User: A phenylalanine on one of the target's helices is surrounded by nanobody side chains. What else makes up the site on this helix-turn-helix domain-containing protein from Mycobacteriales?

Target: MTKHQTDTSAALDRIASSPTADVEDVAAVFGVGRSTGYAAVKAGEWPVIKVRGRVRIPTAWVREQLRLDVAEPAVAAG

Starting nanobody: EVQLQASGGGLVQAGGSLRLSCAASGSDFRIIVAAWYRQSPGKERELVAKSVVDRLTYADSVKGRFTISNDAAKNTVDLQMNSLKPEDTAVYYCNALVTLIRGGRLRFEDVWGQGTQVTVSS

Reply: That residue is the target's Phe30, met by the binder's Ile32, Thr99, Leu106 and Phe108. The binder's CDR2 loop lies against a target helix bearing Thr8, Ser9, Leu12 and Asp13, while CDR3 reaches the target's loop residue Arg67. Numbering is sequential along each chain. All structures and all verdicts on binding here are computed, not measured.

Each round alters the template, the best design so far. Replaced residues are always the binder's, and the partners they touch are the target's.

User: The first round changes lysine 50 to asparagine in CDR2 and aspartate 110 to glutamine in CDR3. Lys50 grazes Arg67, and Asp110 forms a salt bridge with it. Does this variant lose affinity?

Reply: Yes, predicted affinity is lost. No reliable pose emerges. Neutral glutamine cannot form a salt bridge, a plausible cause, though the two replacements are not separated.

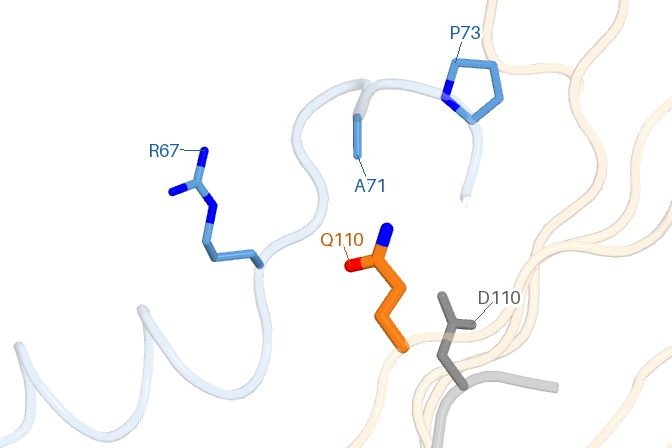
Aspartate 110 to glutamine near Arg67, with the old side chain gray, the new one orange and target residues blue. Each close-up shows one of several predicted models, with close polar atoms joined by dashes; a bond that most other predictions lack is treated as absent in the text.

User: Next come arginine 30 to glutamate, aspartate 54 to arginine and aspartate 110 to asparagine. The binder's Arg30, in CDR1, hydrogen-bonds to the Gly31 backbone, Asp54 bonds to Ser9, and Asp110 pairs with Arg67. Would you expect a looser hold?

Reply: Yes, the predicted hold loosens greatly, and the placement is uncertain. Reversing two charges and removing another probably disrupts several polar contacts at once.

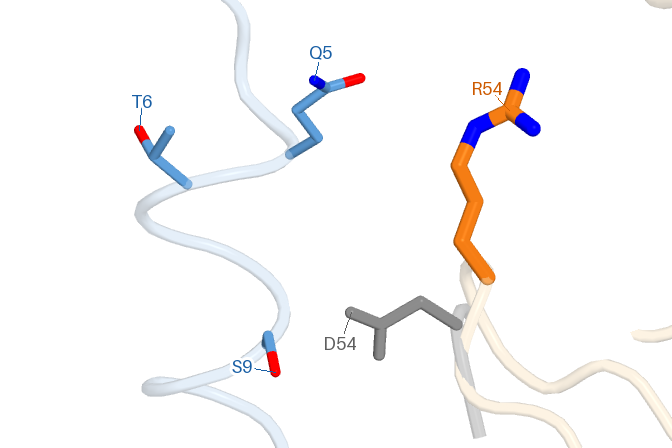
Aspartate 54 to arginine beside the target's Gln5, Thr6 and Ser9.

User: True or false: arginine 30 to lysine, at Gly31, with isoleucine 101 to methionine, which brushes Thr36, makes a weaker binder.

Reply: False; predicted binding barely shifts, and the template stays. Lys30 only skims Gly31, and Met101 still brushes Thr36. The lost backbone hydrogen bond seems dispensable here.

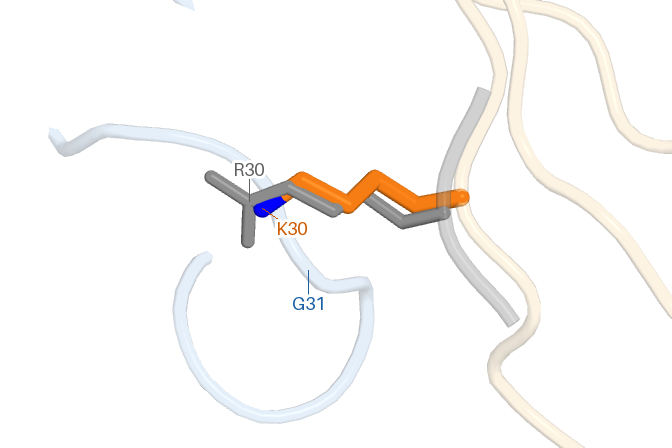
Arginine 30 to lysine beside the target's Gly31.

User: Does aspartate 110 to serine, alone at the Arg67 salt bridge, cost affinity?

Reply: Yes, computed affinity falls. Ser110 merely grazes Asp69 and Ala71, and the binder shifts, its Val33 and Ala35 taking over from Val52 against Leu68. A short, neutral side chain apparently cannot stand in for the acid.

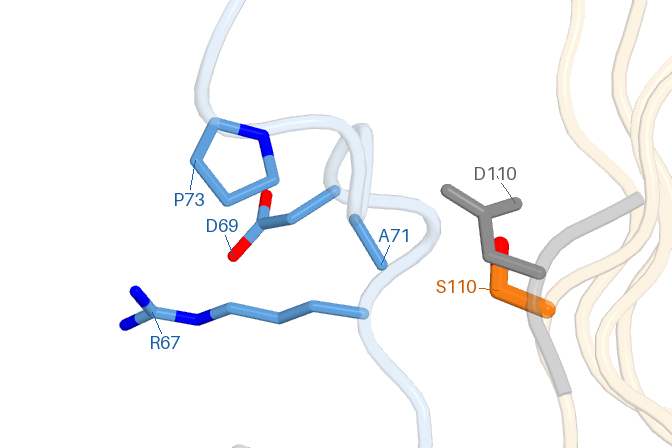
Aspartate 110 to serine near the target's Arg67, Asp69 and Ala71.

User: Take arginine 30 to alanine, leucine 106 to lysine and phenylalanine 108 to leucine. Arg30 meets Gly31, while in CDR3 Leu106 rests on Phe30 and Val32, and Phe108 on Phe30 and Gln65. Would the hold loosen?

Reply: Yes, sharply in the prediction, with no dependable pose. Putting a charge against nonpolar residues while shrinking a neighbor probably spoils the packing around Phe30, but no single replacement can be blamed.

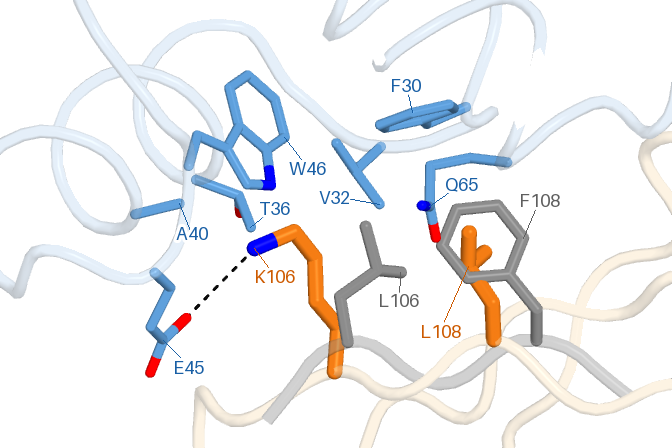
Leucine 106 to lysine and phenylalanine 108 to leucine around the target's Phe30, Val32 and Gln65.

User: Thr99 in CDR3 lies against Phe30 and hydrogen-bonds to its backbone. True or false: threonine 99 to asparagine weakens binding.

Reply: True, predicted binding is weaker, and the pose is unresolved. Threonine offers a hydroxyl for bonding and a methyl for packing, a compact combination that asparagine probably cannot reproduce.

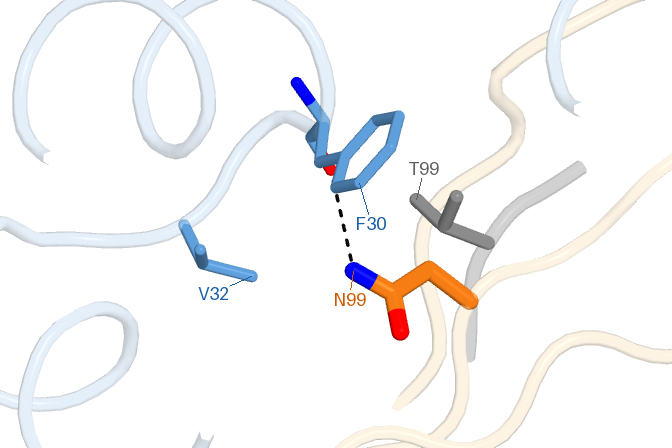
Threonine 99 to asparagine beside the target's Phe30 and Val32.

User: Now valine 53 to leucine, leucine 97 to valine and arginine 105 to lysine. Val53 in CDR2 sits on Thr8 and Leu12. In CDR3, Leu97 skims Gln65 and Leu66, and Arg105 skims Glu45. Is affinity lost?

Reply: Yes, modelled affinity drops. Leu53 trades Leu12 for Val29, Val97 meets Arg67, and Lys105 settles against Glu45. The binder's Asp54 loses its bond to Ser9, so a poorer fit along that helix may outweigh the gains.

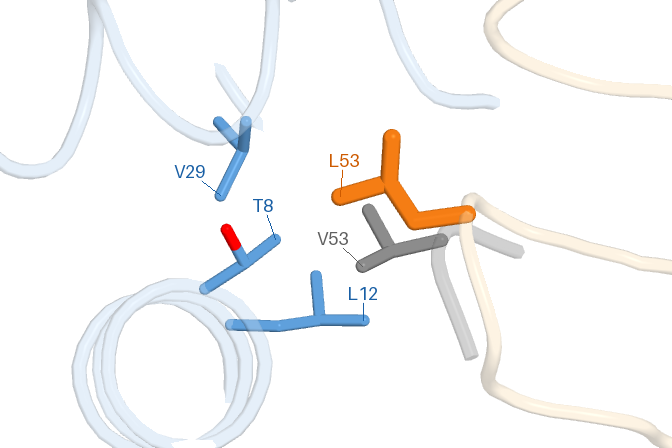
Valine 53 to leucine among the target's Thr8, Leu12 and Val29.

User: Consider valine 53 to tyrosine, arginine 55 to leucine and leucine 97 to aspartate. Val53 and Leu97 sit as before, and Arg55 lies on Leu12 and forms a salt bridge with Asp13. Would you expect the hold to loosen?

Reply: Yes, it is predicted to loosen. In a shifted pose, Tyr53 keeps its partners and adds packing and a backbone hydrogen bond at Val29, while Asp97 pairs with Arg67. Leu55, however, leaves Leu12 and Asp13 for Leu68, which may cost more than the additions repay.

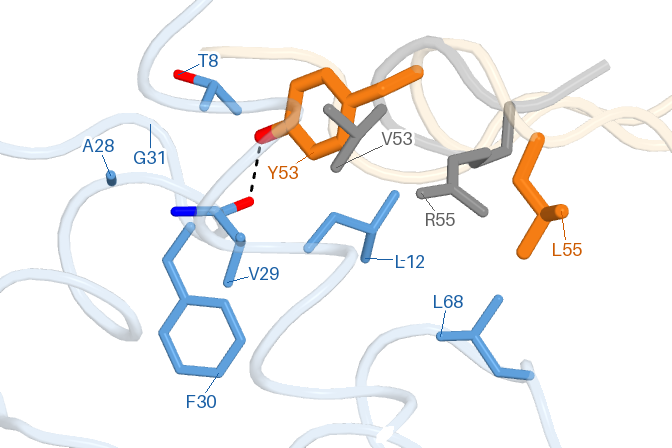
Valine 53 to tyrosine and arginine 55 to leucine near the target's Leu12, Val29 and Leu68.

User: True or false: phenylalanine 108 to glycine, where the ring meets Phe30 and Gln65, makes a weaker binder.

Reply: True, computed binding weakens, and no trustworthy pose remains. Glycine has no side chain to cover Phe30 and may also make CDR3 floppier.

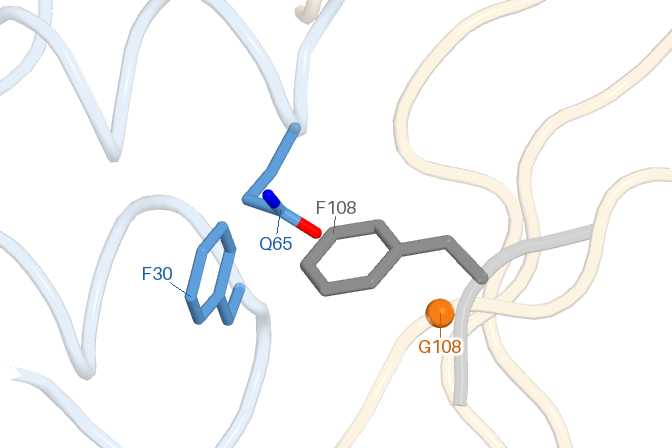
Phenylalanine 108 to glycine beside the target's Phe30 and Gln65.

User: What about arginine 55 to asparagine, phenylalanine 108 to arginine and aspartate 110 to glycine, whose partners include Asp13, Phe30 and Arg67 respectively? Does affinity fall?

Reply: Yes, predicted affinity falls steeply, without a credible placement. The side chains behind two salt bridges and an aromatic contact go together, and the effects probably add up.

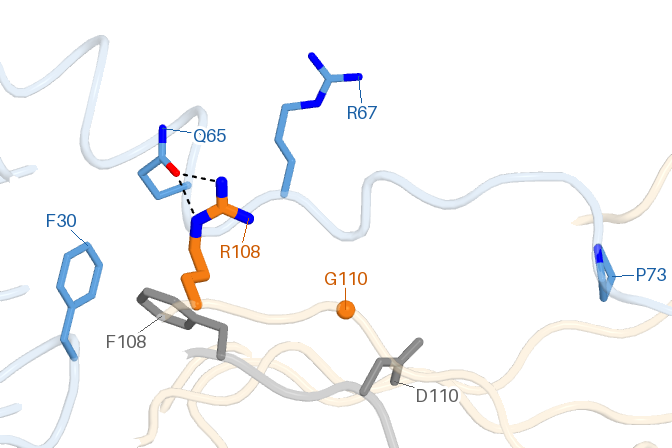
Phenylalanine 108 to arginine and aspartate 110 to glycine near the target's Phe30, Gln65 and Arg67.

User: Would aspartate 54 to proline, at Ser9, with arginine 55 to lysine, at Leu12 and Asp13, loosen the hold?

Reply: Yes, the modelled hold is far looser and the pose uncertain. Proline lacks a hydrogen-bonding side chain and may distort CDR2, while lysine keeps the charge but not arginine's broad bonding group. Either could contribute.

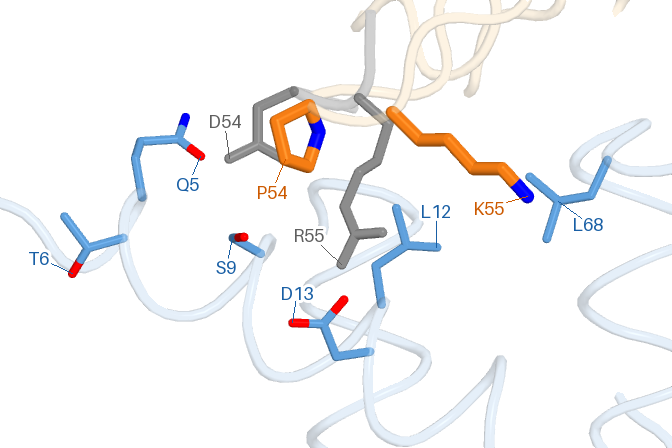
Aspartate 54 to proline and arginine 55 to lysine near the target's Ser9, Leu12 and Asp13.

User: Val52 in CDR2 touches Leu68, and Asp110 pairs with Arg67. True or false: valine 52 to isoleucine with aspartate 110 to glutamate weakens binding.

Reply: True, predicted binding is weaker, with no convincing pose. Each replacement adds just one carbon, suggesting that at least one position is sensitive to size.

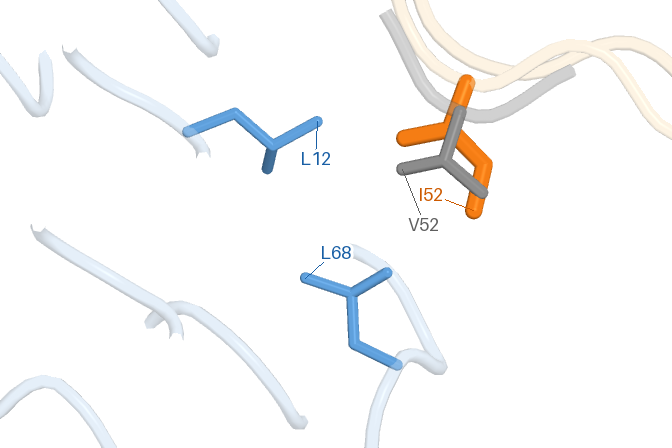
Valine 52 to isoleucine near the target's Leu12 and Leu68.

User: Does valine 53 to isoleucine, on Thr8 and Leu12, with leucine 106 to phenylalanine, on Phe30 and Val32, lose affinity?

Reply: No, it gains predicted affinity and becomes the template. The pose shifts and both positions keep their partners, with Ile53 adding Val29 and Phe106 adding Trp46. Larger nonpolar side chains probably fill these surfaces better, though the credit cannot be divided.

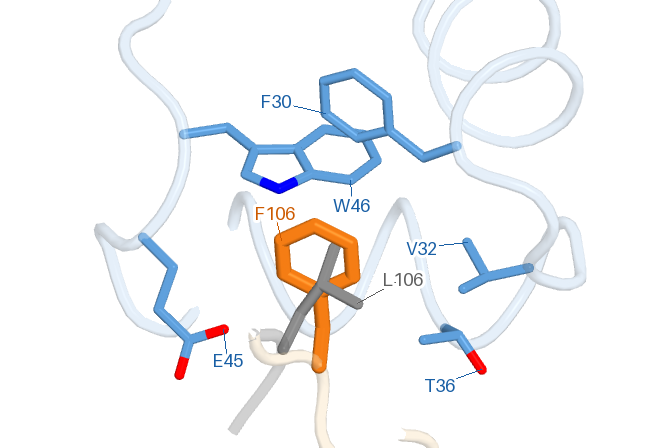
Leucine 106 to phenylalanine among the target's Phe30, Val32 and Trp46.

User: On this template Asp110 still pairs with Arg67. Would aspartate 110 to glutamate alone loosen the hold?

Reply: Yes, the computed hold loosens. Glu110 keeps the salt bridge, but the binder's Asn95 loses a hydrogen bond to Arg67. Length seems to matter as well as charge, perhaps because it sets where the arginine lies.

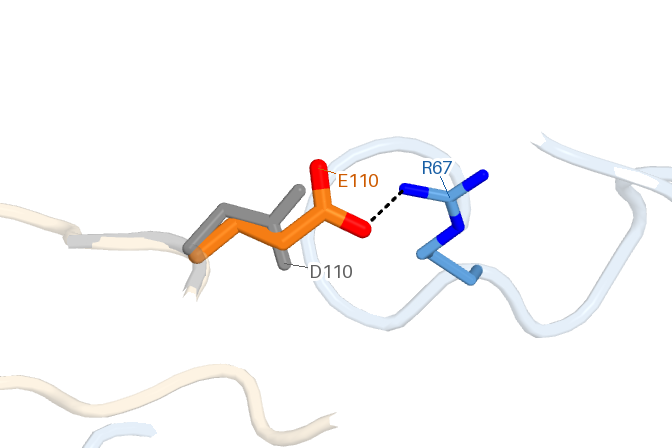
Aspartate 110 to glutamate beside the target's Arg67.

User: Take isoleucine 32 to leucine, aspartate 54 to glutamate and glycine 104 to glutamine. Ile32 in CDR1 rests on Phe30 and Leu66, Asp54 bonds to Ser9, and Gly104 has no steady partner. True or false: binding weakens.

Reply: True, in the prediction. Leu32 keeps both partners and Gln104 brushes Thr36 and Ala39, but Glu54 only grazes Ser9. The missing hydrogen bond is a likely cause, although it is not isolated.

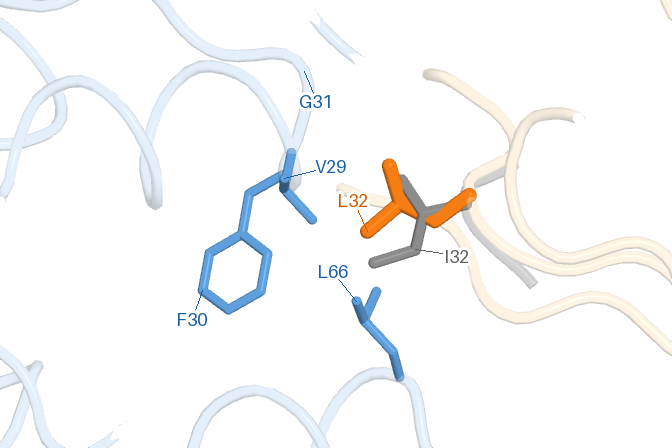
Isoleucine 32 to leucine near the target's Phe30 and Leu66.

User: Phe106 sits among Phe30, Val32 and Trp46. Does phenylalanine 106 to tyrosine lose affinity?

Reply: No, predicted affinity rises, making this the template. Tyr106 keeps those partners, adds Thr36 and hydrogen-bonds to Trp46. That apparently outweighs the binder's Ile32 leaving Leu66, Asn95 leaving Arg67 and Phe108 leaving Gln65.

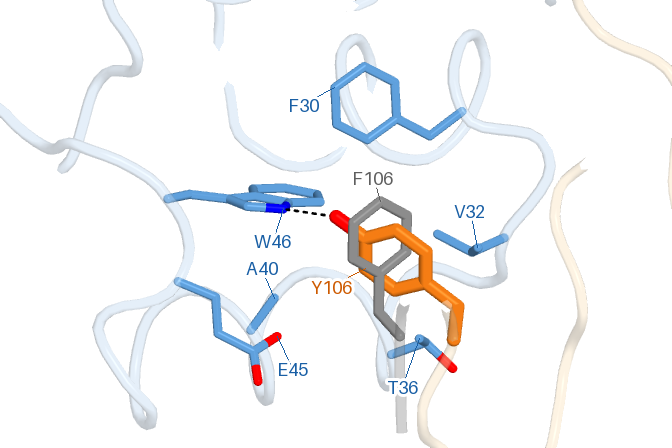
Phenylalanine 106 to tyrosine among the target's Phe30, Val32, Thr36 and Trp46.

User: Leu97 now only skims Gln65 and Arg67. Would you expect leucine 97 to valine to loosen the hold?

Reply: Yes, the predicted hold loosens greatly. Yet Val97 packs against Arg67, and the binder's Arg30, Arg55 and Phe108 regain contacts with Gly31, Leu12 and Gln65. The contacts do not explain this result.

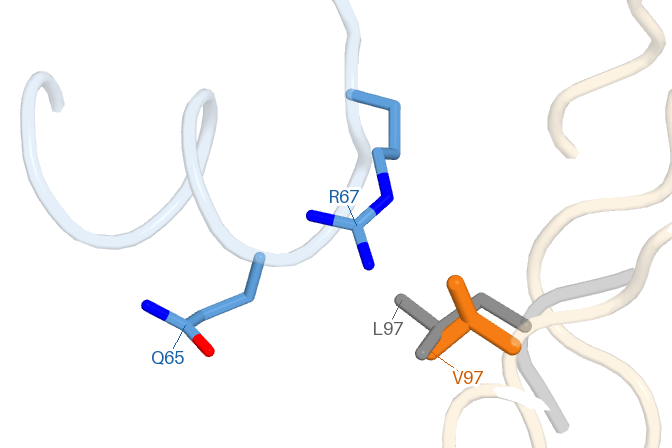
Leucine 97 to valine near the target's Gln65 and Arg67.

User: Now lysine 50 to arginine, leucine 97 to valine and tyrosine 106 to phenylalanine. Lys50 hydrogen-bonds to the backbone of Arg67 and Val70, Leu97 skims Gln65 and Arg67, and Tyr106 bonds to Trp46. True or false: this makes a weaker binder.

Reply: False, it is predicted to be stronger and becomes the template. The pose shifts, and the binder's Arg50, Val97 and Val33 all lie against Arg67. Its Ile32 regains Leu66 and its Arg55 regains Leu12. Phe106 loses the bond to Trp46 but still packs there and gains a backbone hydrogen bond with Glu45. Since Val97 alone fares badly, these replacements probably depend on one another.

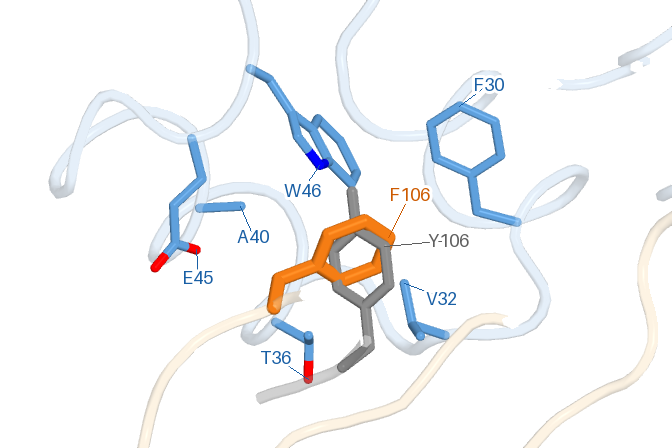
Tyrosine 106 to phenylalanine among the target's Phe30, Val32, Glu45 and Trp46.

User: Consider arginine 55 to lysine, threonine 99 to aspartate and arginine 105 to phenylalanine. Arg55 pairs with Asp13, Thr99 bonds to the Phe30 backbone, and Arg105 now forms a salt bridge with Glu45. Is affinity lost?

Reply: Yes, computed affinity drops heavily, and no reliable pose is found. One salt bridge is altered, another becomes impossible, and a charge lands beside Phe30, any of which could be responsible.

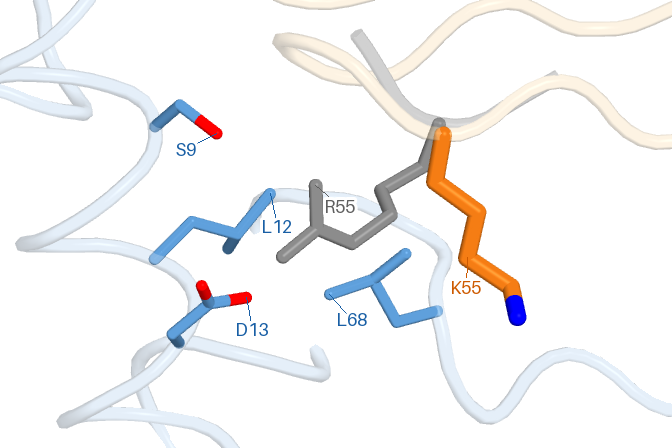
Arginine 55 to lysine, laid onto the template's pose, near the target's Leu12 and Asp13.

User: Which design is best overall?

Reply: The template from round eighteen, which has a confidently modelled interface and is predicted to bind far better than the start. It carries lysine 50 to arginine, valine 53 to isoleucine, leucine 97 to valine and leucine 106 to phenylalanine.

Final nanobody: EVQLQASGGGLVQAGGSLRLSCAASGSDFRIIVAAWYRQSPGKERELVARSVIDRLTYADSVKGRFTISNDAAKNTVDLQMNSLKPEDTAVYYCNAVVTLIRGGRFRFEDVWGQGTQVTVSS

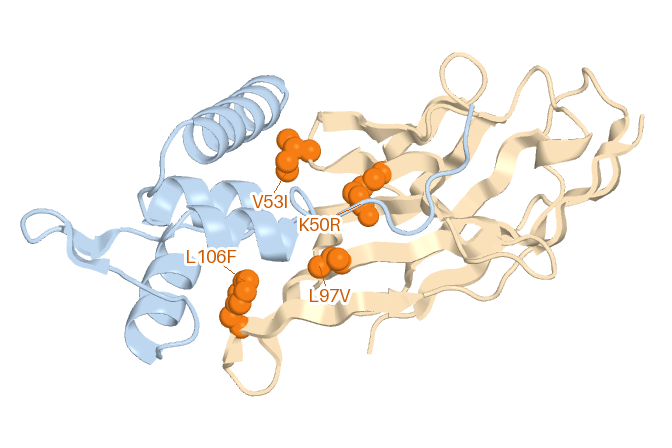
The whole final complex, with the target pale blue, the binder pale orange and side chains that differ from the start as orange spheres.

User: What does this target want from a binder?

Reply: The predictions favor close packing around the target's Phe30, supplied by the binder's Ile32, Thr99 with its hydrogen bond, Phe108 and an aromatic ring at 106 that reaches Trp46. Tyrosine and phenylalanine each suit 106, depending on the other replacements.

Against the target's Thr8 to Asp13 stretch, they favor nonpolar Ile53, short Asp54 for Ser9 and Arg55 for Asp13, though these changes are only seen in combinations. The target's Arg67 is best served by aspartate at 110, with Arg50 and Val97 alongside, and its Glu45 pairs with the binder's Arg105.

The predictions argue against neutralizing or lengthening Asp110, stripping Phe108, replacing Thr99, placing charges against Phe30, or introducing Val97 alone. Extra contacts do not by themselves mean stronger predicted binding.